# Reshaping a nanobody against a CsbD family protein

The target was a CsbD family protein from Kribbella, possibly a single domain of it: MVTSWGIRRAQRAVDAAAQRVVDEKQNKTDISRELGRMPGHHDAFRTADKNIKNAKKDLKKAEKKLDKKQR

The starting binder was a nanobody of 119 residues: EVQLVESGGGVVQPGGSLRLSCAASGSIFSNNIMAWYRQAPGKQRELVALIDSGDNSGSADSVKGRFTISRVNAKDTVYLQMNSLRPEDTALYYCYMLQQGPRYSGRYWGQGTLVTVSS

Backbone model:
Amino acid sequence: MVTSWGIRRAQRAVDAAAQRVVDEKQNKTDISRELGRMPGHHDAFRTADKNIKNAKKDLKKAEKKLDKKQR
Amino acid sequence: EVQLVESGGGVVQPGGSLRLSCAASGSIFSNNIMAWYRQAPGKQRELVALIDSGDNSGSADSVKGRFTISRVNAKDTVYLQMNSLRPEDTALYYCYMLQQGPRYSGRYWGQGTLVTVSS
């Protein structure tokens, strides 16, 4: 049996992972503004995209964990 | 935590040269970008030159052909070689680092080094 504390912890993990997706998207936008038109910025952009993808994957994992605890 | 310390600023005549240095210390990731920005009085700060950890680099159109950013031996130190200096290059020059981890991106600024190009 899953306790209300377990559900609240899983919900907080979802909320934190969702916030990280927002933050990583903002970081990519900031990199575009900061490094903009300089030819050497490509690796920073590629890394920002990878971090967004990983944050979205982590959010999906957290959502699955919460769903299991609510069943 | 990263510290950036610039050096090499000074007063030179038009047509002269200076070499700026930026020493980075602290918890430095292998994947980072270092750059030089400058800010003249009454103007917005502008990106001058950028170099990544693989030595891919670029410079702003306003300084292309005159300024060269480089990263040598230590990889924790970058240089800005400034040739054919003009009065409009007079500014406070800042070193900048962006380093990106899987869950953290850190942005760091030096205190600036003053370059004055005057007769």
């Amino acid at each position: 049996m899953v306790t209300s504390w377990g559900i609240r912890r899983a919900q907080r993990a979802v909320d934190a992972a969702a916030q990280r997706v927002v933050d990583e998207k903002q970081n990519k936008t900031d990199i575009s503004r900061e490094l903009g038109r300089m030819p050497g910025h490509h690796d920073a952009f590629r890394t920002a995209d990878k971090n967004i993808k990983n944050a979205k994957k982590d959010l999906k994992k957290a959502e699955k964990k919460l769903d299991k605890k609510q069943r | 935590e990263v510290q950036l310390v610039e050096s090499g600023g000074g007063v030179v005549q038009p047509g002269g040269s200076l070499r700026l240095s930026c020493a980075a210390s602290g918890s430095i990731f292998s994947n980072n970008i270092m750059a030089w920005y400058r800010q003249a009085p009454g103007k917005q700060r502008e990106l001058v030159a950028l170099i990544d950890s693989g030595d891919n680099s670029g410079s702003a159109d306003s300084v292309k052909g005159r300024f060269t950013i480089s990263r040598v031996n230590a990889k924790d130190t970058v240089y800005l070689q400034m040739n054919s200096l003009r009065p409009e290059d007079t500014a406070l020059y800042y070193c900048y680092m962006l380093q990106q981890g899987p869950r953290y991106s850190g942005r760091y600024w030096g205190q600036g080094t003053l370059v004055t190009v005057s007769s």

The site spanned two helical stretches of the target and the loop between them. The nanobody's CDR3 reached along the helices, from the target's Arg20 to Asp58, while CDR2 and the framework lay near the target's Leu35, Met38 and Asp43. Numbering ran sequentially along each chain, without an antibody scheme.

All structures and binding effects here were model predictions, and experiments might show something different. Each trial made one or more swaps in the incumbent, the best design so far.

## Threonine in place of Ser57, tyrosine in place of Arg103

The binder's Ser57, in CDR2, had no steady contact. Arg103, in CDR3, formed a salt bridge with the target's Asp58 but lay against the like-charged Arg20.

The pair was predicted to leave binding about the same, and the incumbent stayed. Threonine grazed the target's Pro39 and Gly40, while tyrosine rested on Arg20. Losing both an attraction and a repulsion may have evened out.

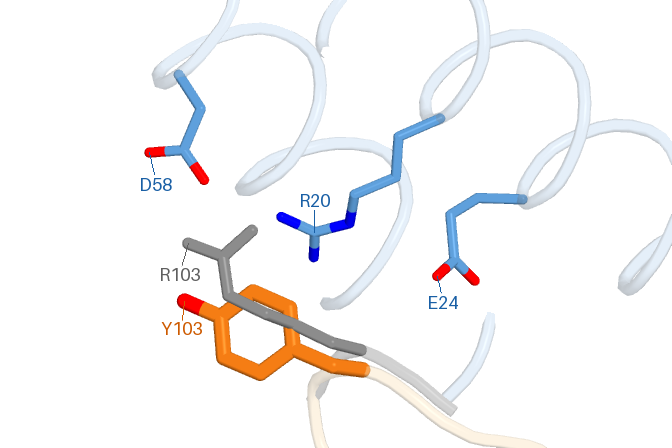
Tyrosine in place of Arg103 near the target's Arg20, Glu24 and Asp58, with the old side chain gray, the new one orange and target residues blue. These views use one predicted model apiece and draw its polar contacts as dashes; the text counts only contacts that most of the models share.

## Serine in place of Gln100, lysine in place of Arg103

Gln100, in CDR3, hydrogen-bonded to the backbone of the target's Ala44 and packed against Ala44 and Thr47. Arg103 still bridged to the target's Asp58.

Predicted binding diminished sharply, and the swaps were dropped. No reliable pose emerged. Serine may have been too short to do glutamine's job, though lysine could have contributed.

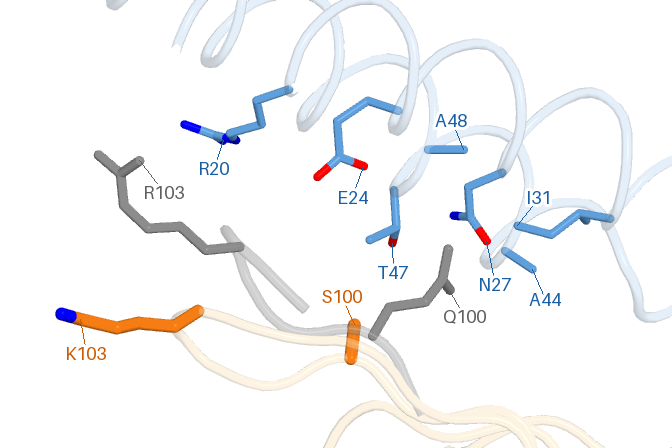
Serine at 100 and lysine at 103, overlaid on the incumbent's pose near the target's Arg20, Ala44 and Thr47.

## Phenylalanine in place of Gln100

This trial changed only the glutamine that held the target's Ala44 and Thr47.

The swap was predicted to diminish binding severely and was discarded. The complex had no trustworthy arrangement. A phenyl ring cannot replace an amide's hydrogen bond, and its bulk may also have fitted poorly.

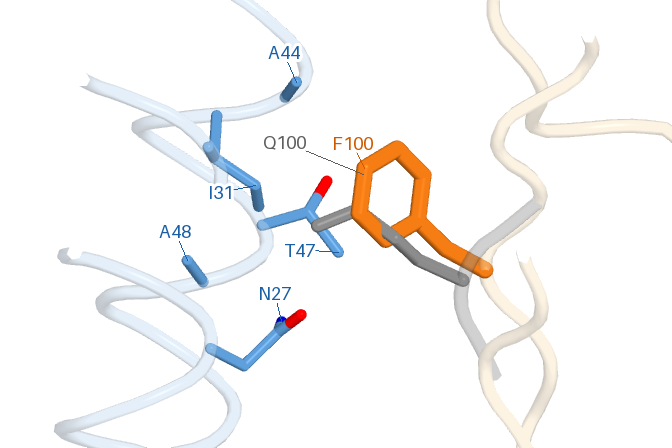
Phenylalanine at 100, overlaid on the incumbent's pose near the target's Ile31, Ala44 and Thr47.

## Isoleucine in place of Leu50, arginine in place of Gln100, tyrosine in place of Ser105

Leu50, in CDR2, lay against the target's Leu35, Met38 and Gly40. Gln100 held the target's Ala44, and Ser105, in CDR3, hydrogen-bonded to its Asn27.

Together these greatly diminished predicted binding, so the incumbent stood. The binder's placement became uncertain. Replacing Gln100 was again a suspect, but three swaps left the cause open.

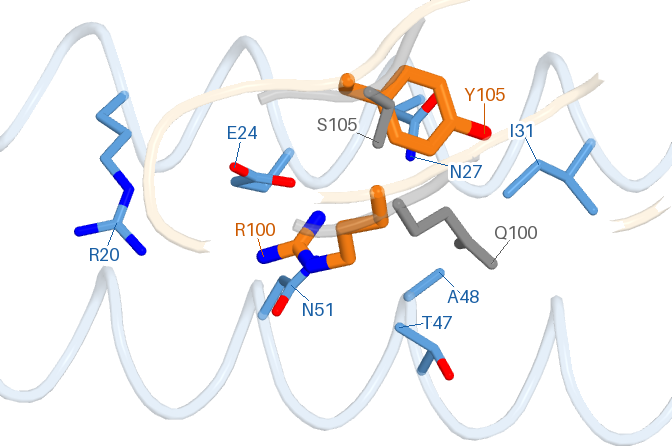
Arginine at 100 and tyrosine at 105, overlaid on the incumbent's pose near the target's Asn27, Ile31 and Thr47.

## Serine in place of Asp52

Asp52, in CDR2, sat close to the target's Asp43, negative charge beside negative charge.

Serine was predicted to boost binding, and this design became the incumbent. The new residue packed against Asp43 and hydrogen-bonded to it, and the binder's Asn56 gained a hydrogen bond there too. A small hydroxyl had probably turned repulsion into attraction.

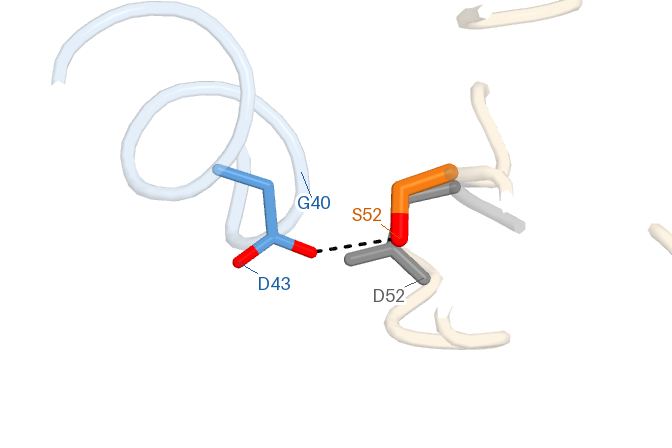
Serine in place of Asp52 beside the target's Gly40 and Asp43.

## Phenylalanine in place of Gln100, with Ser52 present

In the new incumbent, Gln100 still bonded to the target's Ala44 backbone and touched Thr47.

Predicted binding again diminished steeply, and the swap was rejected. With no dependable pose, the gain at Ser52 apparently could not make up for losing glutamine.

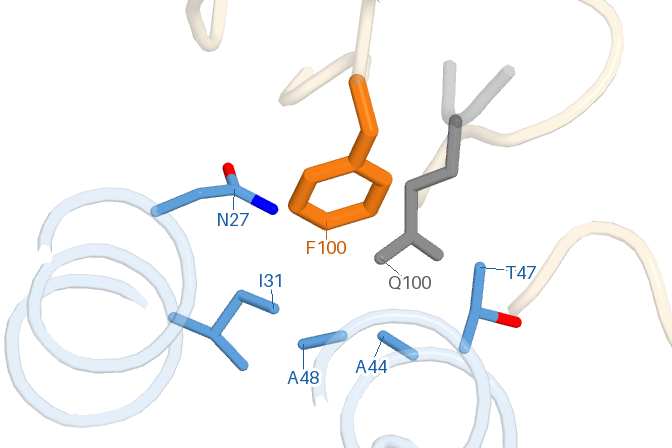
Phenylalanine in place of Gln100 near the target's Ile31, Ala44 and Thr47.

## Phenylalanine in place of Ser57

The binder's Ser57 now just brushed the target's Pro39.

Predicted binding hardly moved, leaving the incumbent in place. The ring also only brushed Pro39, and the binder's Leu50 lost its packing on the target's Met38. Position 57 seemed too peripheral to matter much.

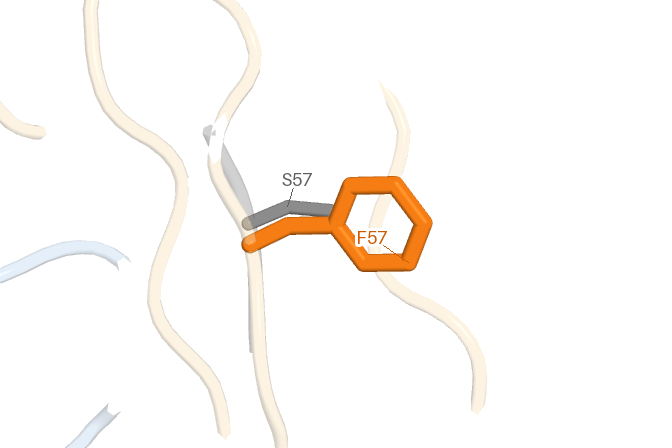
Phenylalanine in place of Ser57, with no target residue close enough to be drawn.

## Leucine in place of Tyr96, serine in place of both Gly101 and Pro102

In CDR3, Tyr96 hydrogen-bonded to the target's Glu34. The backbones of Gly101 and Pro102 bonded to the target's Asn51 and Arg20, respectively.

This set was predicted to diminish binding drastically and went no further. No convincing pose remained. Leucine lacks tyrosine's hydroxyl, and the serines may have reshaped the loop, but these effects could not be separated.

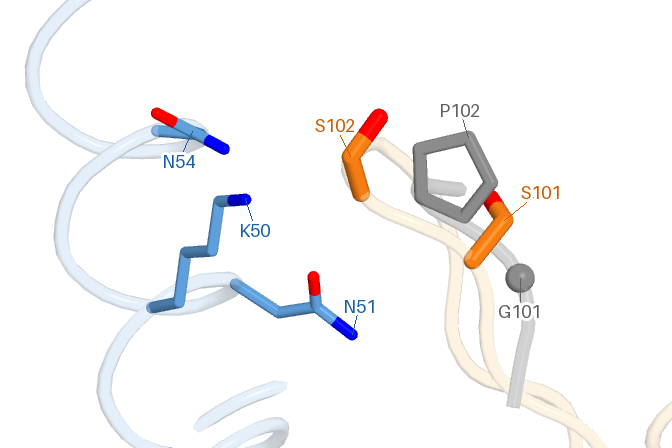
Serines at 101 and 102 near the target's Lys50, Asn51 and Asn54.

## Phenylalanine in place of Gly58, tyrosine in place of Leu98, glutamine in place of Arg107

Gly58, in CDR2, skimmed the target's Met38 and Pro39. In CDR3, Leu98 packed against the target's Ile31, while Arg107 hydrogen-bonded to its Asn27 and formed a salt bridge with its Glu34.

The prediction was greatly diminished binding, and the incumbent held. The variant could not be placed reliably. Crowding by either ring, or the missing positive charge, might have been responsible.

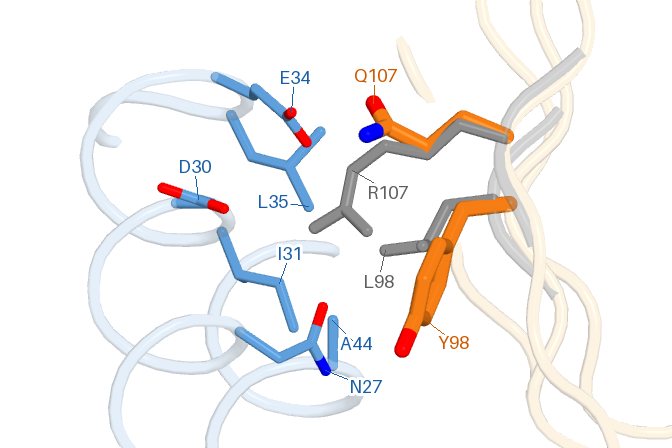
Glutamine at 107 and tyrosine at 98, overlaid on the incumbent's pose near the target's Asn27, Ile31 and Glu34.

## Alanine in place of Asn31, phenylalanine in place of Pro102

The binder's Asn31, in CDR1, hydrogen-bonded to the target's Thr47, and Pro102's backbone bonded to the target's Arg20.

The pair was predicted to diminish binding and was set aside. Alanine made no steady contact, and phenylalanine merely grazed the target's Glu24, Asn51 and Asn54. Both hydrogen bonds were gone, though neither loss was shown to be the cause.

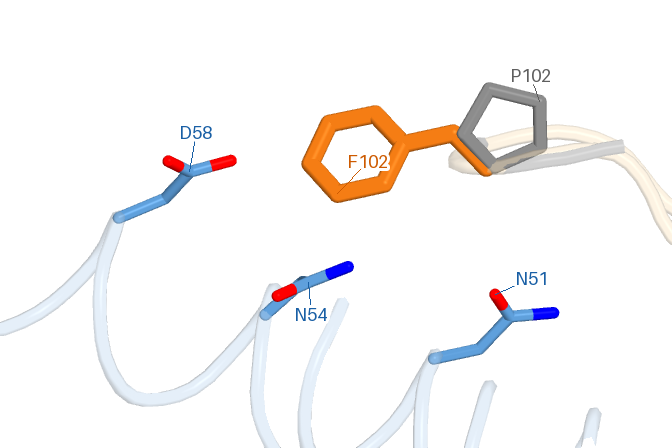
Phenylalanine in place of Pro102 near the target's Asn51, Asn54 and Asp58.

## Threonine in place of Ile33, arginine in place of Asn56, tyrosine in place of Arg103

Ile33, in CDR1, packed against the target's Leu35 and Ala44. Asn56, in CDR2, hydrogen-bonded to the target's Asp43, and Arg103 lay by its Arg20 and Asp58.

These swaps boosted predicted binding, and all were carried forward. Arg56 formed a salt bridge with Asp43, despite the target's Arg46 nearby. Thr33 touched its neighbors only lightly, Tyr103 rested on Arg20, and the binder's Gly58 gained a backbone hydrogen bond with the target's Pro39. The salt bridge was a plausible contributor, but no trial isolated it.

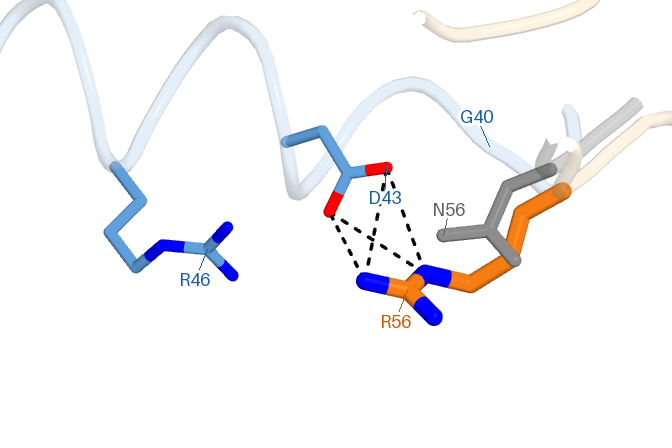
Arginine in place of Asn56 near the target's Gly40, Asp43 and Arg46.

## Asparagine in place of Ser52

The binder's Ser52 packed against the target's Asp43 and hydrogen-bonded to it.

Asparagine diminished predicted binding, so serine stayed. It bonded to both Asp43 and the target's Gly40 backbone, yet the binder's Arg56 lost its salt bridge. The larger side chain may have gained a bond at its neighbor's expense.

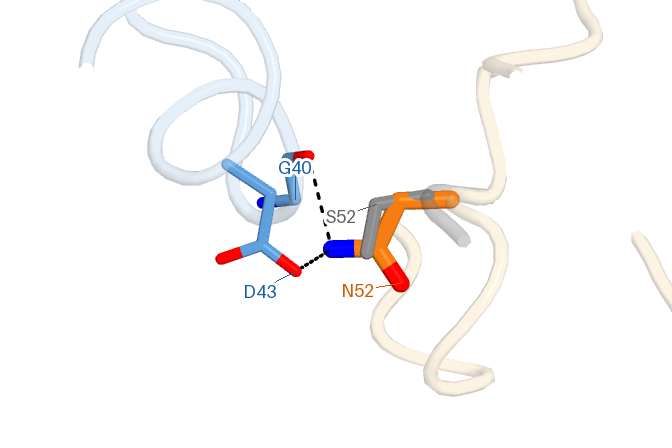
Asparagine in place of Ser52 beside the target's Gly40 and Asp43.

## Phenylalanine in place of Thr33

The binder's Thr33 made only glancing contact with the target's Leu35 and Ala44.

The ring was predicted to diminish binding sharply and was not kept. It packed against the target's Asp43 and Ala44, but the binder's Ser52 lost hold of Asp43, and Gly58 lost its bond to the target's Pro39. The added bulk probably pushed CDR2 out of position.

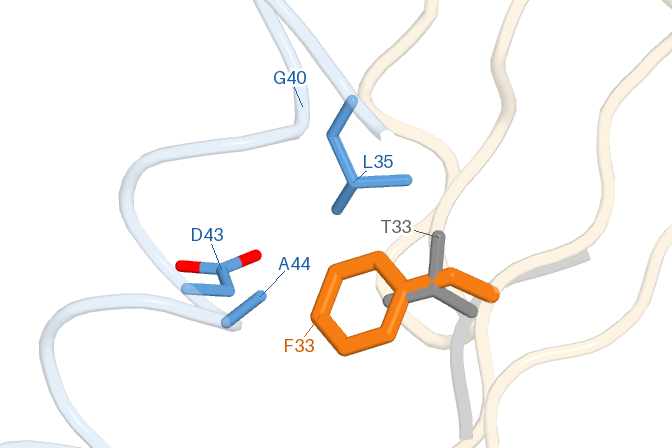
Phenylalanine in place of Thr33 among the target's Leu35, Gly40, Asp43 and Ala44.

## Phenylalanine in place of both Leu50 and Gly101

The binder's Leu50 covered the target's Leu35, Met38 and Gly40, while Gly101's backbone bonded to the target's Asn51.

Predicted binding diminished heavily, and the incumbent remained. No credible pose was found. Either position may have lacked room for a ring.

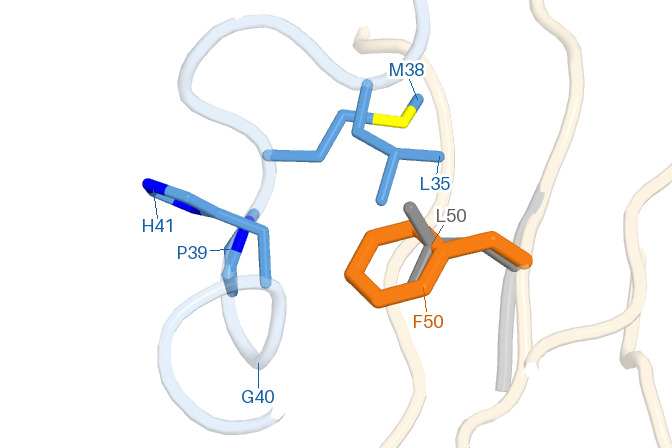
Phenylalanine in place of Leu50 near the target's Leu35, Met38 and Gly40.

## Leucine in place of Thr33, tryptophan in place of Leu98

The binder's Thr33 grazed the target's Leu35 and Ala44, and Leu98 lay against the target's Ile31.

The two swaps were predicted to diminish binding greatly, and both were dropped. The pose was again unreliable. Since the similarly sized isoleucine had fitted at 33, tryptophan's bulk seemed the likelier problem, though this went untested.

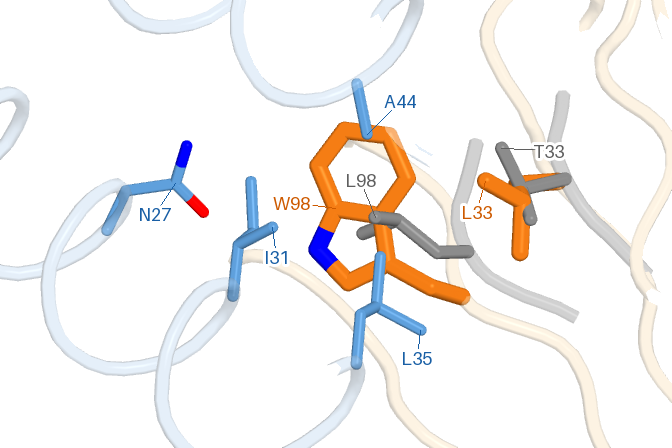
Tryptophan at 98 and leucine at 33 near the target's Ile31, Leu35 and Ala44.

## Threonine in place of Pro102

The backbone of the binder's Pro102 hydrogen-bonded to the target's Arg20.

Binding was predicted to stay about level, so proline remained. Threonine only skimmed the target's Asn51, and the binder's Gly58 lost its backbone bond. However, Tyr103 gained packing on the target's Glu24 and Asn51 and a backbone bond to Asn51, which perhaps compensated.

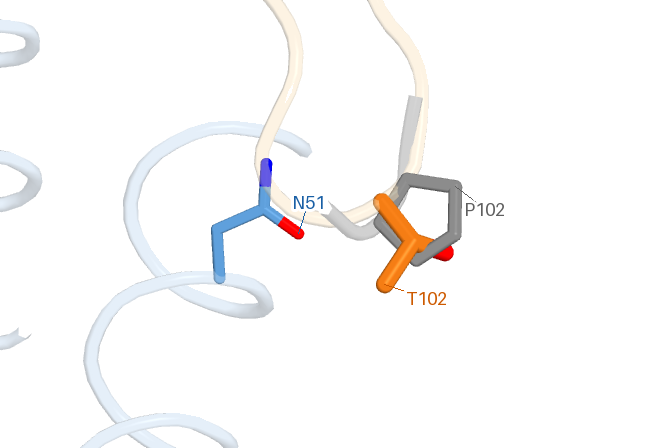
Threonine in place of Pro102 beside the target's Asn51.

## Alanine in place of Thr33

The binder's Thr33 still lightly touched the target's Leu35 and Ala44.

Alanine made little difference to predicted binding and was not adopted. It had no steady contact, and the binder's Gly58 lost its backbone bond, while Leu50 gained packing on the target's His41. Position 33 apparently tolerated shrinking better than a large ring.

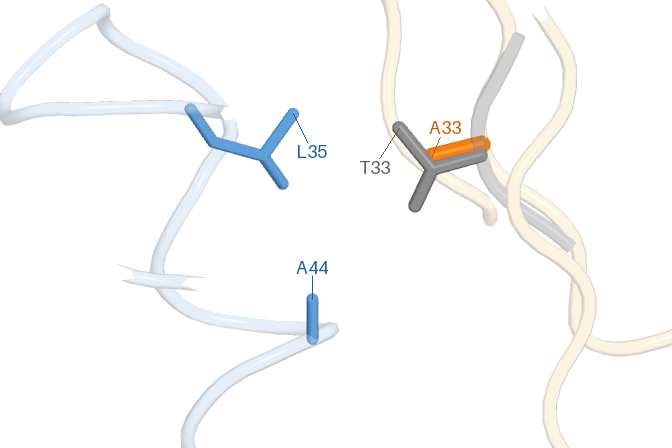
Alanine in place of Thr33 near the target's Leu35 and Ala44.

## Histidine in place of Gly54, tryptophan in place of Tyr96

Gly54, in CDR2, scarcely reached the target's Asp43, and the binder's Tyr96 hydrogen-bonded to the target's Glu34.

The pair was predicted to boost binding and became the incumbent. His54 packed against Asp43, as the binder's Arg56 now did too. Trp96 exchanged the hydrogen bond for packing on Glu34 and the target's Leu35. Broader surface contact probably helped, although neither swap could be credited alone.

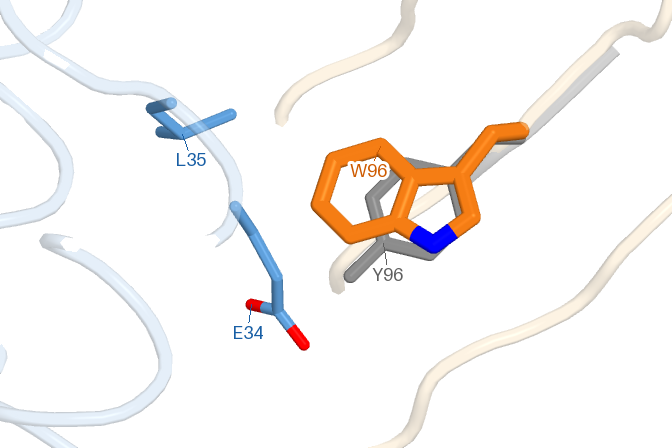
Tryptophan in place of Tyr96 against the target's Glu34 and Leu35.

## The final design

That incumbent was the best design overall: EVQLVESGGGVVQPGGSLRLSCAASGSIFSNNTMAWYRQAPGKQRELVALISSHDRSGSADSVKGRFTISRVNAKDTVYLQMNSLRPEDTALYYCWMLQQGPYYSGRYWGQGTLVTVSS

It differed from the start at Thr33, Ser52, His54, Arg56, Trp96 and Tyr103. Its predicted binding was far stronger, with moderate confidence in the modelled interface.

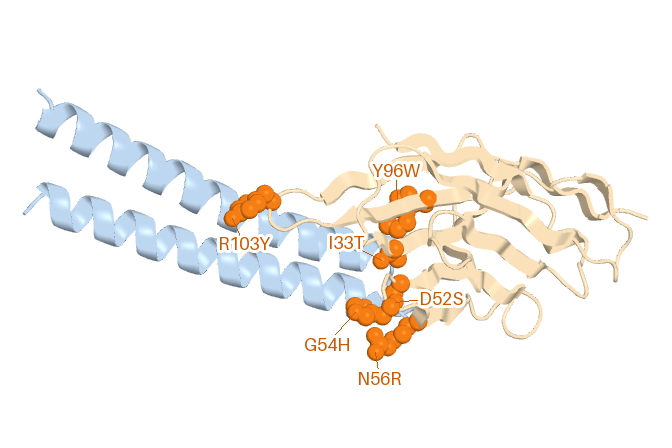
The final complex, with the target pale blue, the binder pale orange and the changed side chains as orange spheres.

## What this target wanted from a binder

The predictions favored surrounding the target's Asp43 with compatible partners. Serine at binder position 52 beat both aspartate and asparagine, and Arg56 and His54 each arrived within a successful combination.

The target's hydrophobic Ile31, Leu35 and Met38 were covered by the binder's Leu47, Leu50, Leu98 and Trp96. Polar anchors came from Gln100 at the target's Ala44, Asn31 at its Thr47, Ser105 at its Asn27, and Arg107 and Tyr37 at its Glu34. Binder position 57 was tolerant, and 102 accepted threonine.

The clearest things to avoid were a negative charge facing the target's Asp43, a large ring at binder position 33, and replacing Gln100, which sharply diminished predicted binding in every variant that did so. Aromatics at binder positions 50, 58, 98, 101 and 105 also fared badly, but only alongside other swaps, so that warning remained tentative.